The starting design is a 63-residue minibinder directed at an acyl-homoserine-lactone synthase from Pseudomonadota.

Target: MNIELCTINDLIKNDFFFKCRCEVFSKRLNWDVIVNNGKEYDQYDNENATYIIIFSNYNIIASVRLIETKHPHLLTGSFNNYFSSKSDSTIEATRFFVRKNLTSSKEPICQILFSSMIEYCITKGHSSIMAIVGSGMNKLLNKYGWTHEIIEECIIDDKTAYLVSLPISLDTCKKIKVNASIDPCKYFIPSVK

Starting binder: MTKYVIIKRERGDIDIELEELPDGRVLVRVYDDEGNLLAEDISPPMSLEQVAFDLIMFFAKNQ

This is the structural model for those sequences.
Amino acid sequence: MNIELCTINDLIKNDFFFKCRCEVFSKRLNWDVIVNNGKEYDQYDNENATYIIIFSNYNIIASVRLIETKHPHLLTGSFNNYFSSKSDSTIEATRFFVRKNLTSSKEPICQILFSSMIEYCITKGHSSIMAIVGSGMNKLLNKYGWTHEIIEECIIDDKTAYLVSLPISLDTCKKIKVNASIDPCKYFIPSVK
Amino acid sequence: MTKYVIIKRERGDIDIELEELPDGRVLVRVYDDEGNLLAEDISPPMSLEQVAFDLIMFFAKNQ
């Protein structure tokens, strides 16, 4: 297994990643997303996104998109004028997926991705990650040792979702790795440029 | 197509209605728990799922 840090420029060199996104979010999860020629991407797939991607034998088996919260958001008109936002040292995690069926590996892929997210954010100086998760992912986060704060409870088309603040610390990263028996010498996030 | 989001708050729920327009833009209507229209805006072309996520983040930051 190999962990890569990618930018949009790395990913647009071929159709592989965004076709994978379509298979996961449109076909498997039935999210209401925009698909163009079998590819799923949106306006946040740009230079302000960083992608952590886990590969196994040229297959993408897990990924997450990380977006800095200081960048312009969807509603720059009336909502920006109506509700001002504060800048902080948080980052948004979106498009999180694991594709266990594409690998025979018994490695704790989800926990490896969690620890990689924390390691990346430590190097960038972020104090927390904001994410919107369903009940299942909320339980997995706690089960795997990523204890967190629920900021908002929401209902999206009759399904419960949570806006969560995931703490970034070496202690949390160590707890996740110990819980998953991850060899700290085996899985390193690539050096941040 | 239409998507509904409820943000649960102590001061009263926020109800959000998202309607996809024929050109792919999203009409956003935000209501208080008494049914009063608080805001109305139009997004650029994007998925209903992503508009929902962005609005939840927006309201969380502006509590």

The binder's first strand pairs with the target's strand around Ile155, while its third and fourth strands cover the target's Phe79. Its helix lies across the target's Trp31, Tyr44, Ile132 and Leu163. All structures and binding outcomes here are computational estimates, and none has been measured. Each trial mutates the incumbent, the best design so far, and is compared with it.

What does F58L do in the binder's helix? Computed binding goes up, and the mutant becomes the incumbent. Phe58 lay against the target's Phe79 and Phe83; leucine touches Phe79 and Pro72, and the binder's Glu40 gains a hydrogen bond to the target's Ser78. The smaller hydrophobic side chain may fit this aromatic patch more comfortably.

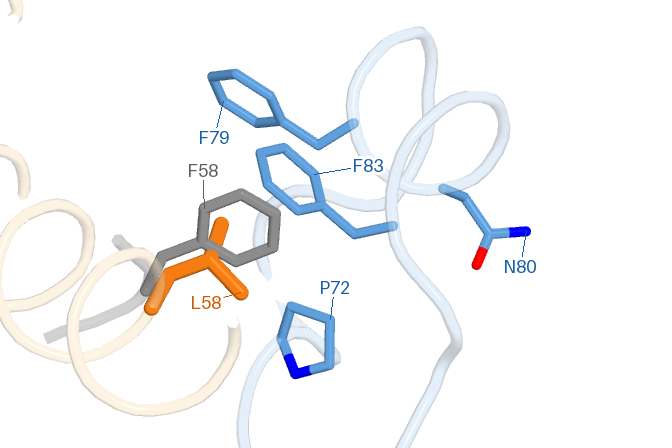
F58L beside the target's Pro72, Phe79 and Phe83, with the old side chain gray, the new one orange and target residues blue. These views use one predicted model apiece and draw its polar contacts as dashes; the text goes by what most predictions agree on, which may be fewer bonds.

How about E49Q, earlier in the helix? Computed binding rises sharply, and this mutation is carried forward too. Glu49 touched the target's Trp31 and made a backbone hydrogen bond with Asp32, but held its negative charge near that aspartate. Glutamine keeps both contacts and also packs against Asp32 and Val33, so removing the repulsion while keeping the length probably explains the gain.

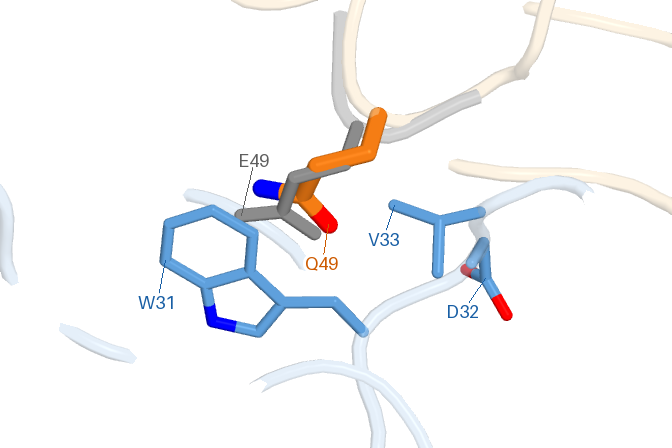
E49Q with the target's Trp31, Asp32 and Val33.

What follows from E10P/D41K? Computed binding goes down. Loop position 10 has no lasting target contact either way. On the fourth strand, Asp41 hydrogen-bonded to the backbone of the target's Thr76 and Gly77, whereas lysine only touches Phe79. Losing those bonds may matter, though the proline could also contribute.

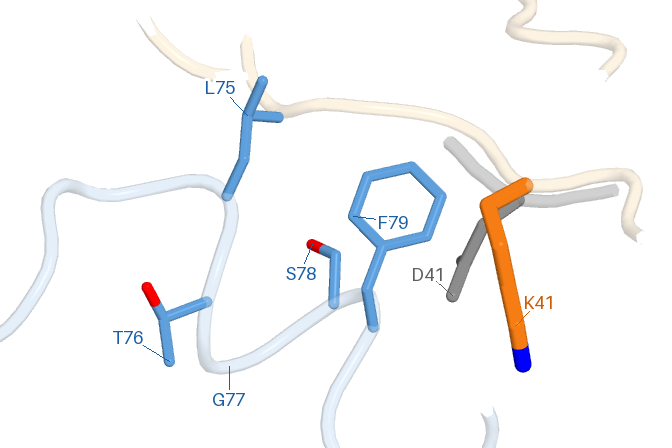
D41K beside the target's stretch from Leu75 to Phe79.

And if two aspartates turn hydrophobic, in D41L/D54V? Computed binding falls steeply, and the binder shifts on the target. Leu41 touches the target's Leu75 and Phe79 but cannot make aspartate's side-chain hydrogen bonds. In the helix, Val54 gives up the hydrogen bond to the target's Tyr44 and touches Leu74. Either polar loss could be responsible.

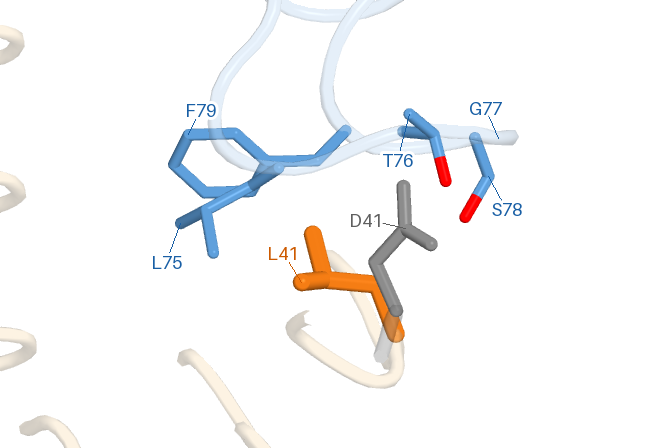
D41L with the target's Leu75, Thr76, Gly77 and Phe79.

Where does K3F/L58I lead? Computed binding drops. On the first strand, Lys3 formed salt bridges with the target's Asp32 and Asp157, which phenylalanine can only rest against. Leu58, in the incumbent on the target's Phe79 and Phe83, becomes an isoleucine touching Leu74 and Phe83. Lost charge pairing and altered packing are both plausible causes.

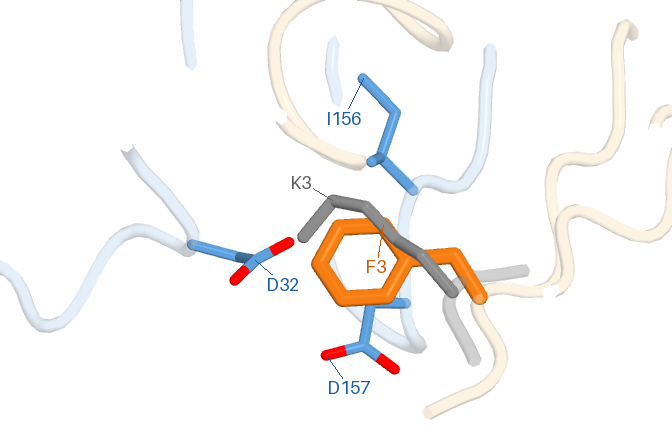
K3F among the target's Asp32, Ile156 and Asp157.

Suppose one helix side chain shortens and another lengthens, in Q49N/D54E? The result is a large fall in computed binding. Asn49 retains the target's Trp31 but loses Asp32 and Val33. Glu54 still hydrogen-bonds to the target's Tyr44, but brings its charge near Glu92. Length seems to matter at one or both positions.

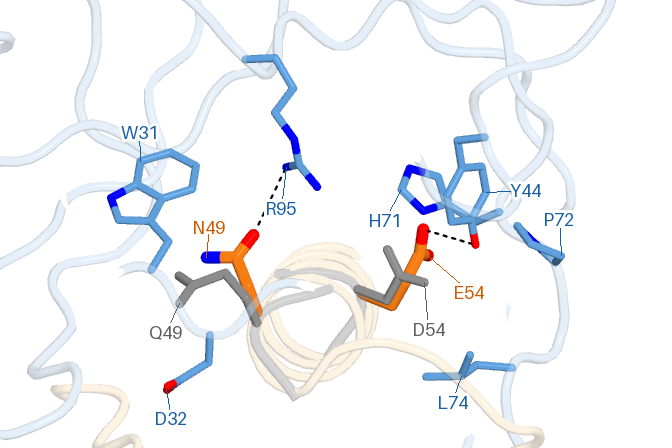
Q49N and D54E with target residues including Trp31, Asp32 and Tyr44.

Does L38Y matter on the fourth strand? Computed binding stays about level, so the incumbent stands. Leu38 only grazed the target's Tyr82, and tyrosine finds no consistent contact, as suits a peripheral position.

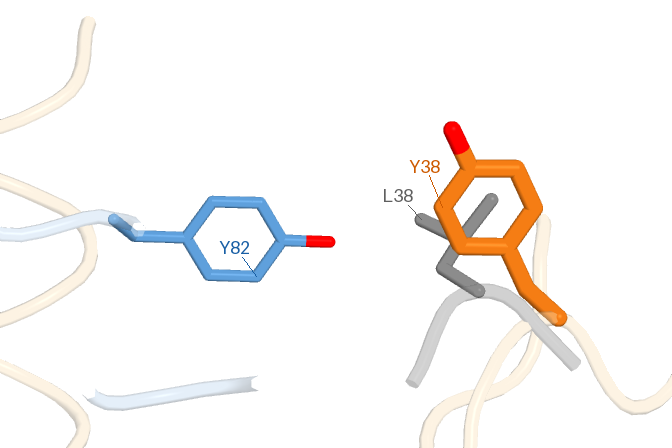
L38Y near the target's Tyr82.

What comes of I6T/L58Y? Computed binding declines. On the first strand, Thr6 preserves the backbone pairing with the target's Ile155 but loses isoleucine's packing there. Tyr58 adds the target's Tyr82 to Phe79 and Phe83, so wider contact does not guarantee a gain. The two effects cannot be separated.

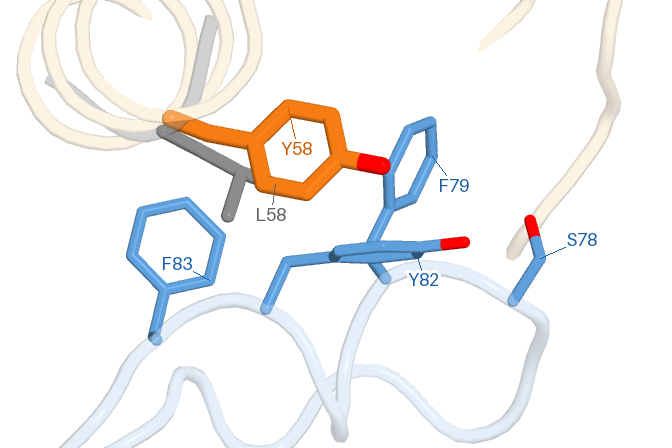
L58Y beside the target's Phe79, Tyr82 and Phe83.

How does V28D fare on the third strand? Down goes computed binding, by a wide margin. Val28 only brushed the target's Leu75, and aspartate makes no stable contact, so direct contacts explain little. A charge here may disturb the binder's hydrophobic packing; its Asp41 and Pro44 lose contact with the target's Gly77 and Leu74, respectively.

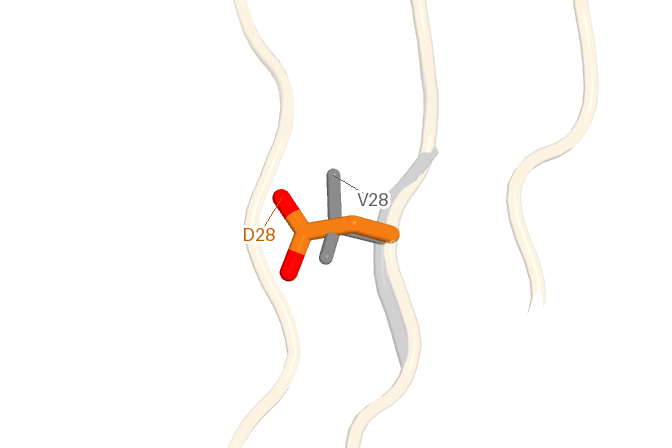
V28D, with the old binder superimposed on the new pose and no target residue near enough to draw.

What happens with Q49D? Computed binding drops sharply. Aspartate still hydrogen-bonds to the backbone of the target's Asp32, but loses Trp31 and Val33 and puts like charges together again. This single mutation supports the inference that the site prefers a neutral side chain with glutamine's reach.

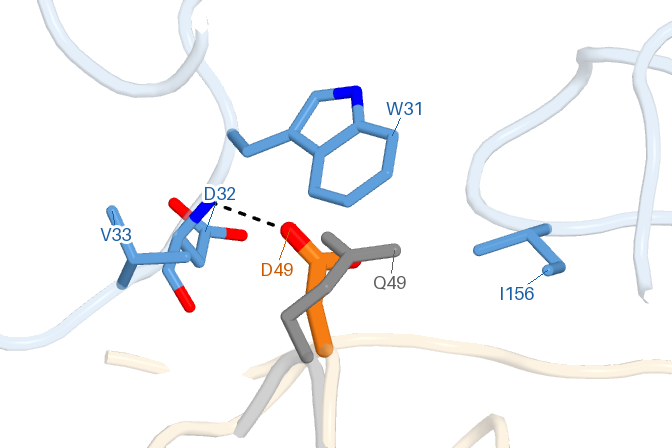
Q49D with the target's Trp31, Asp32 and Val33.

What about K3R/M57V? Computed binding goes down a long way. Arg3 keeps the salt bridge to the target's Asp157 but not to Asp32. In the helix, Met57 reached the target's His71, Glu92, Met130 and Leu163, while valine touches only Met130. An underfilled pocket is a likely cause, though it is not isolated.

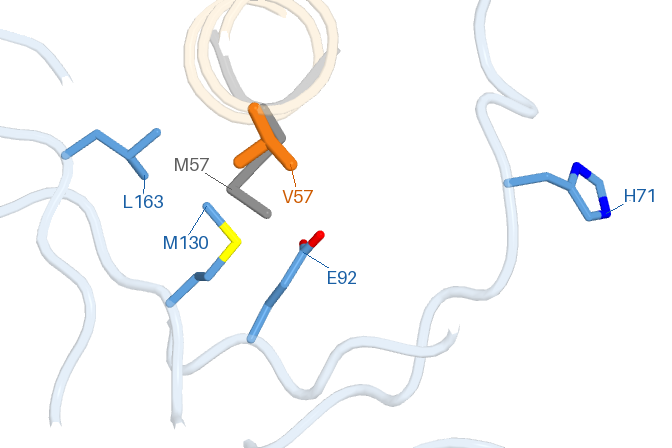
M57V among the target's His71, Glu92, Met130 and Leu163.

How do the rings of Q50H/L58W affect the helix? They bring a steep decline in computed binding. His50 lies against the target's Tyr44 as glutamine did, and Trp58 trades the target's Phe83 for Tyr82. The binder's Gln49 also loses packing against the target's Asp32 and Val33, suggesting that added bulk unsettles the helix.

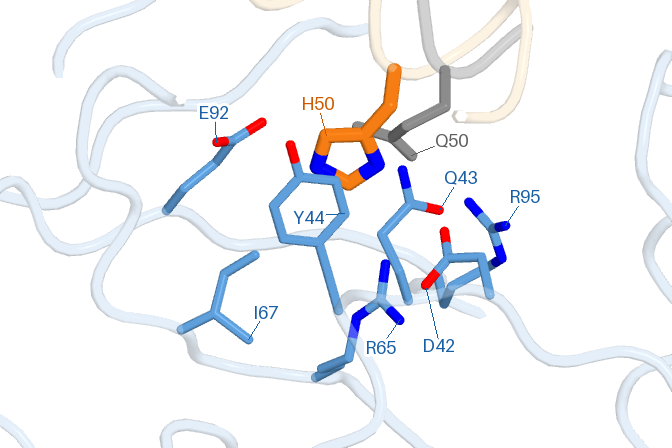
Q50H with target residues including Asp42, Tyr44 and Arg95.

And S47K/L58F? Computed binding falls heavily. In the loop before the helix, Lys47 keeps serine's contacts with the target's Val33 and Ile34 and forms a salt bridge with Asp32, but the binder's Lys3 loses its own bridge there. Phe58 adds the target's Tyr82. Phenylalanine already trailed leucine in the first trial, so it probably accounts for some of the loss.

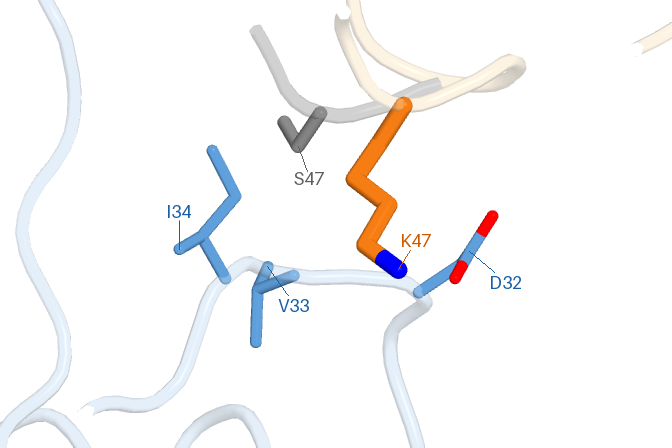
S47K beside the target's Asp32, Val33 and Ile34.

What does R9K do in the loop after the first strand? Computed binding is essentially unchanged, and the mutation is not kept. Lysine makes the same salt bridge to the target's Glu152 as arginine, so either cation appears to serve.

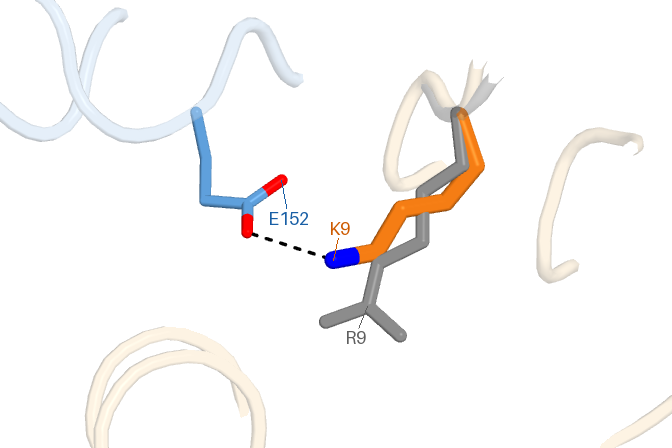
R9K with the target's Glu152.

How does L38Y/F53Y turn out? Computed binding goes down. Tyr38 again has no lasting contact, and in the helix Tyr53 touches the target's Trp31, Ile132 and Ile156 just as phenylalanine did. Since L38Y alone made little difference, F53Y is the likely cause, perhaps because its hydroxyl suits these hydrophobic surroundings poorly.

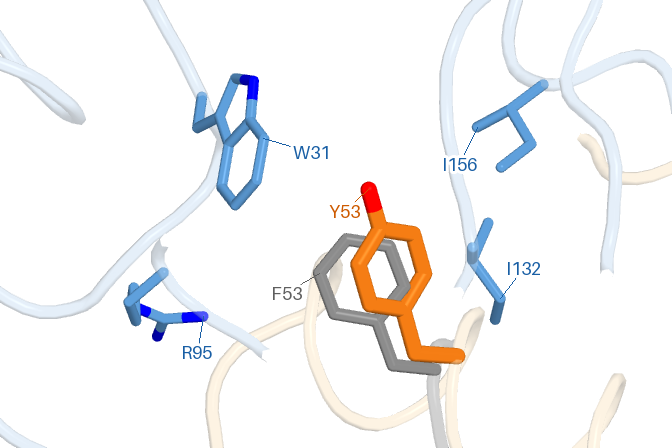
F53Y among the target's Trp31, Arg95, Ile132 and Ile156.

What is the effect of D41E/L48R? Computed binding decreases. Glu41 preserves the hydrogen bonds to the target's Thr76 and Gly77. At the start of the helix, Leu48 hardly met the target's Asp32; arginine forms a salt bridge with it, while the binder's Lys3 loses that bridge. The cations may compete, but the contacts do not settle the cause.

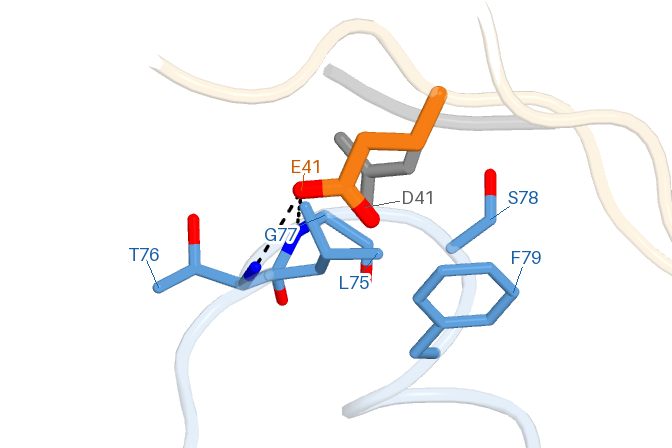
D41E along the target's Leu75 to Phe79.

Does E40Y change anything on the fourth strand? It lowers computed binding. Both residues hydrogen-bond through their backbone to the target's Ser78, so the contacts leave this result unexplained.

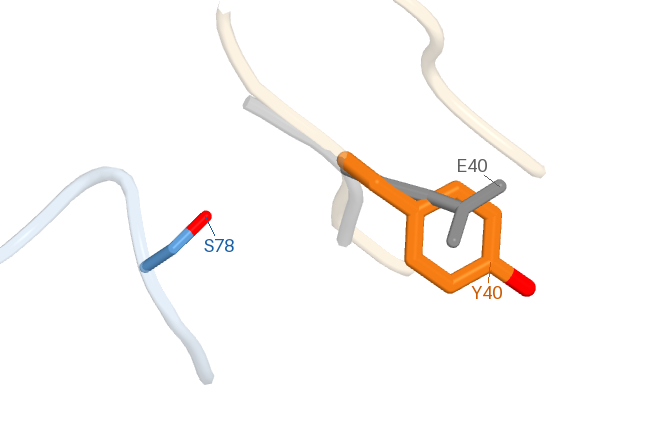
E40Y next to the target's Ser78.

What does M1K/Q50D bring? Computed binding goes up, making this the incumbent. At the binder's tip, methionine scarcely reached the target's Asp32, whereas lysine forms a salt bridge with it. Gln50 rested on the target's Tyr44; aspartate instead pairs with Arg95, despite lying near the acidic Asp42. Either new charge pair may supply the gain.

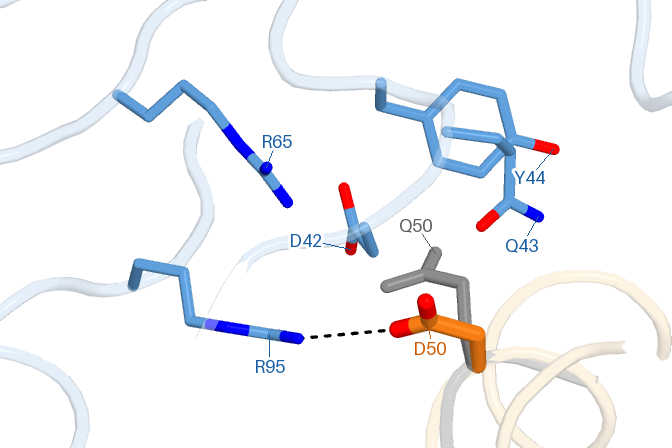
Q50D with the target's Asp42, Tyr44 and Arg95.

That design, carrying M1K/E49Q/Q50D/F58L, is the best overall. Its computed binding is far above the starting design's, and its interface is predicted with confidence.

Final binder: KTKYVIIKRERGDIDIELEELPDGRVLVRVYDDEGNLLAEDISPPMSLQDVAFDLIMLFAKNQ

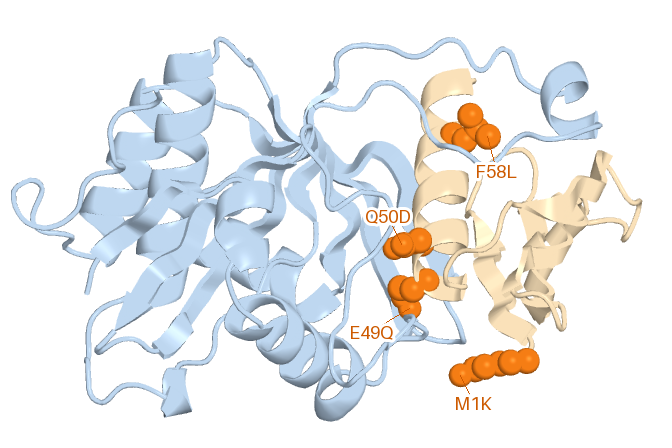
The final complex, with the target pale blue, the binder pale orange and the side chains that differ from the start as orange spheres.

So what does this target want? The predictions favor a binder that pairs its first strand with the target's Glu153 to Asp157, covers Phe79, and lays a helix over the hydrophobic surface between them. Single mutations argue most clearly for neutral glutamine at binder position 49, beside the target's Trp31 and Asp32, for leucine over phenylalanine at 58, and for valine over aspartate at 28. Phenylalanine also looks preferable to tyrosine at 53.

Paired mutations give softer support to the binder's Ile6 and long Met57 for packing, Asp41 and Asp54 for hydrogen bonds, Lys1 and Lys3 facing the target's Asp32, and Asp50 facing its Arg95. Binder positions 9 and 38 tolerate the substitutions tried. The predictions discourage an acid at 49 or 28, tyrosine at 40 and aromatic bulk at 58, and they show no benefit from the designs that add a cation at 47 or 48.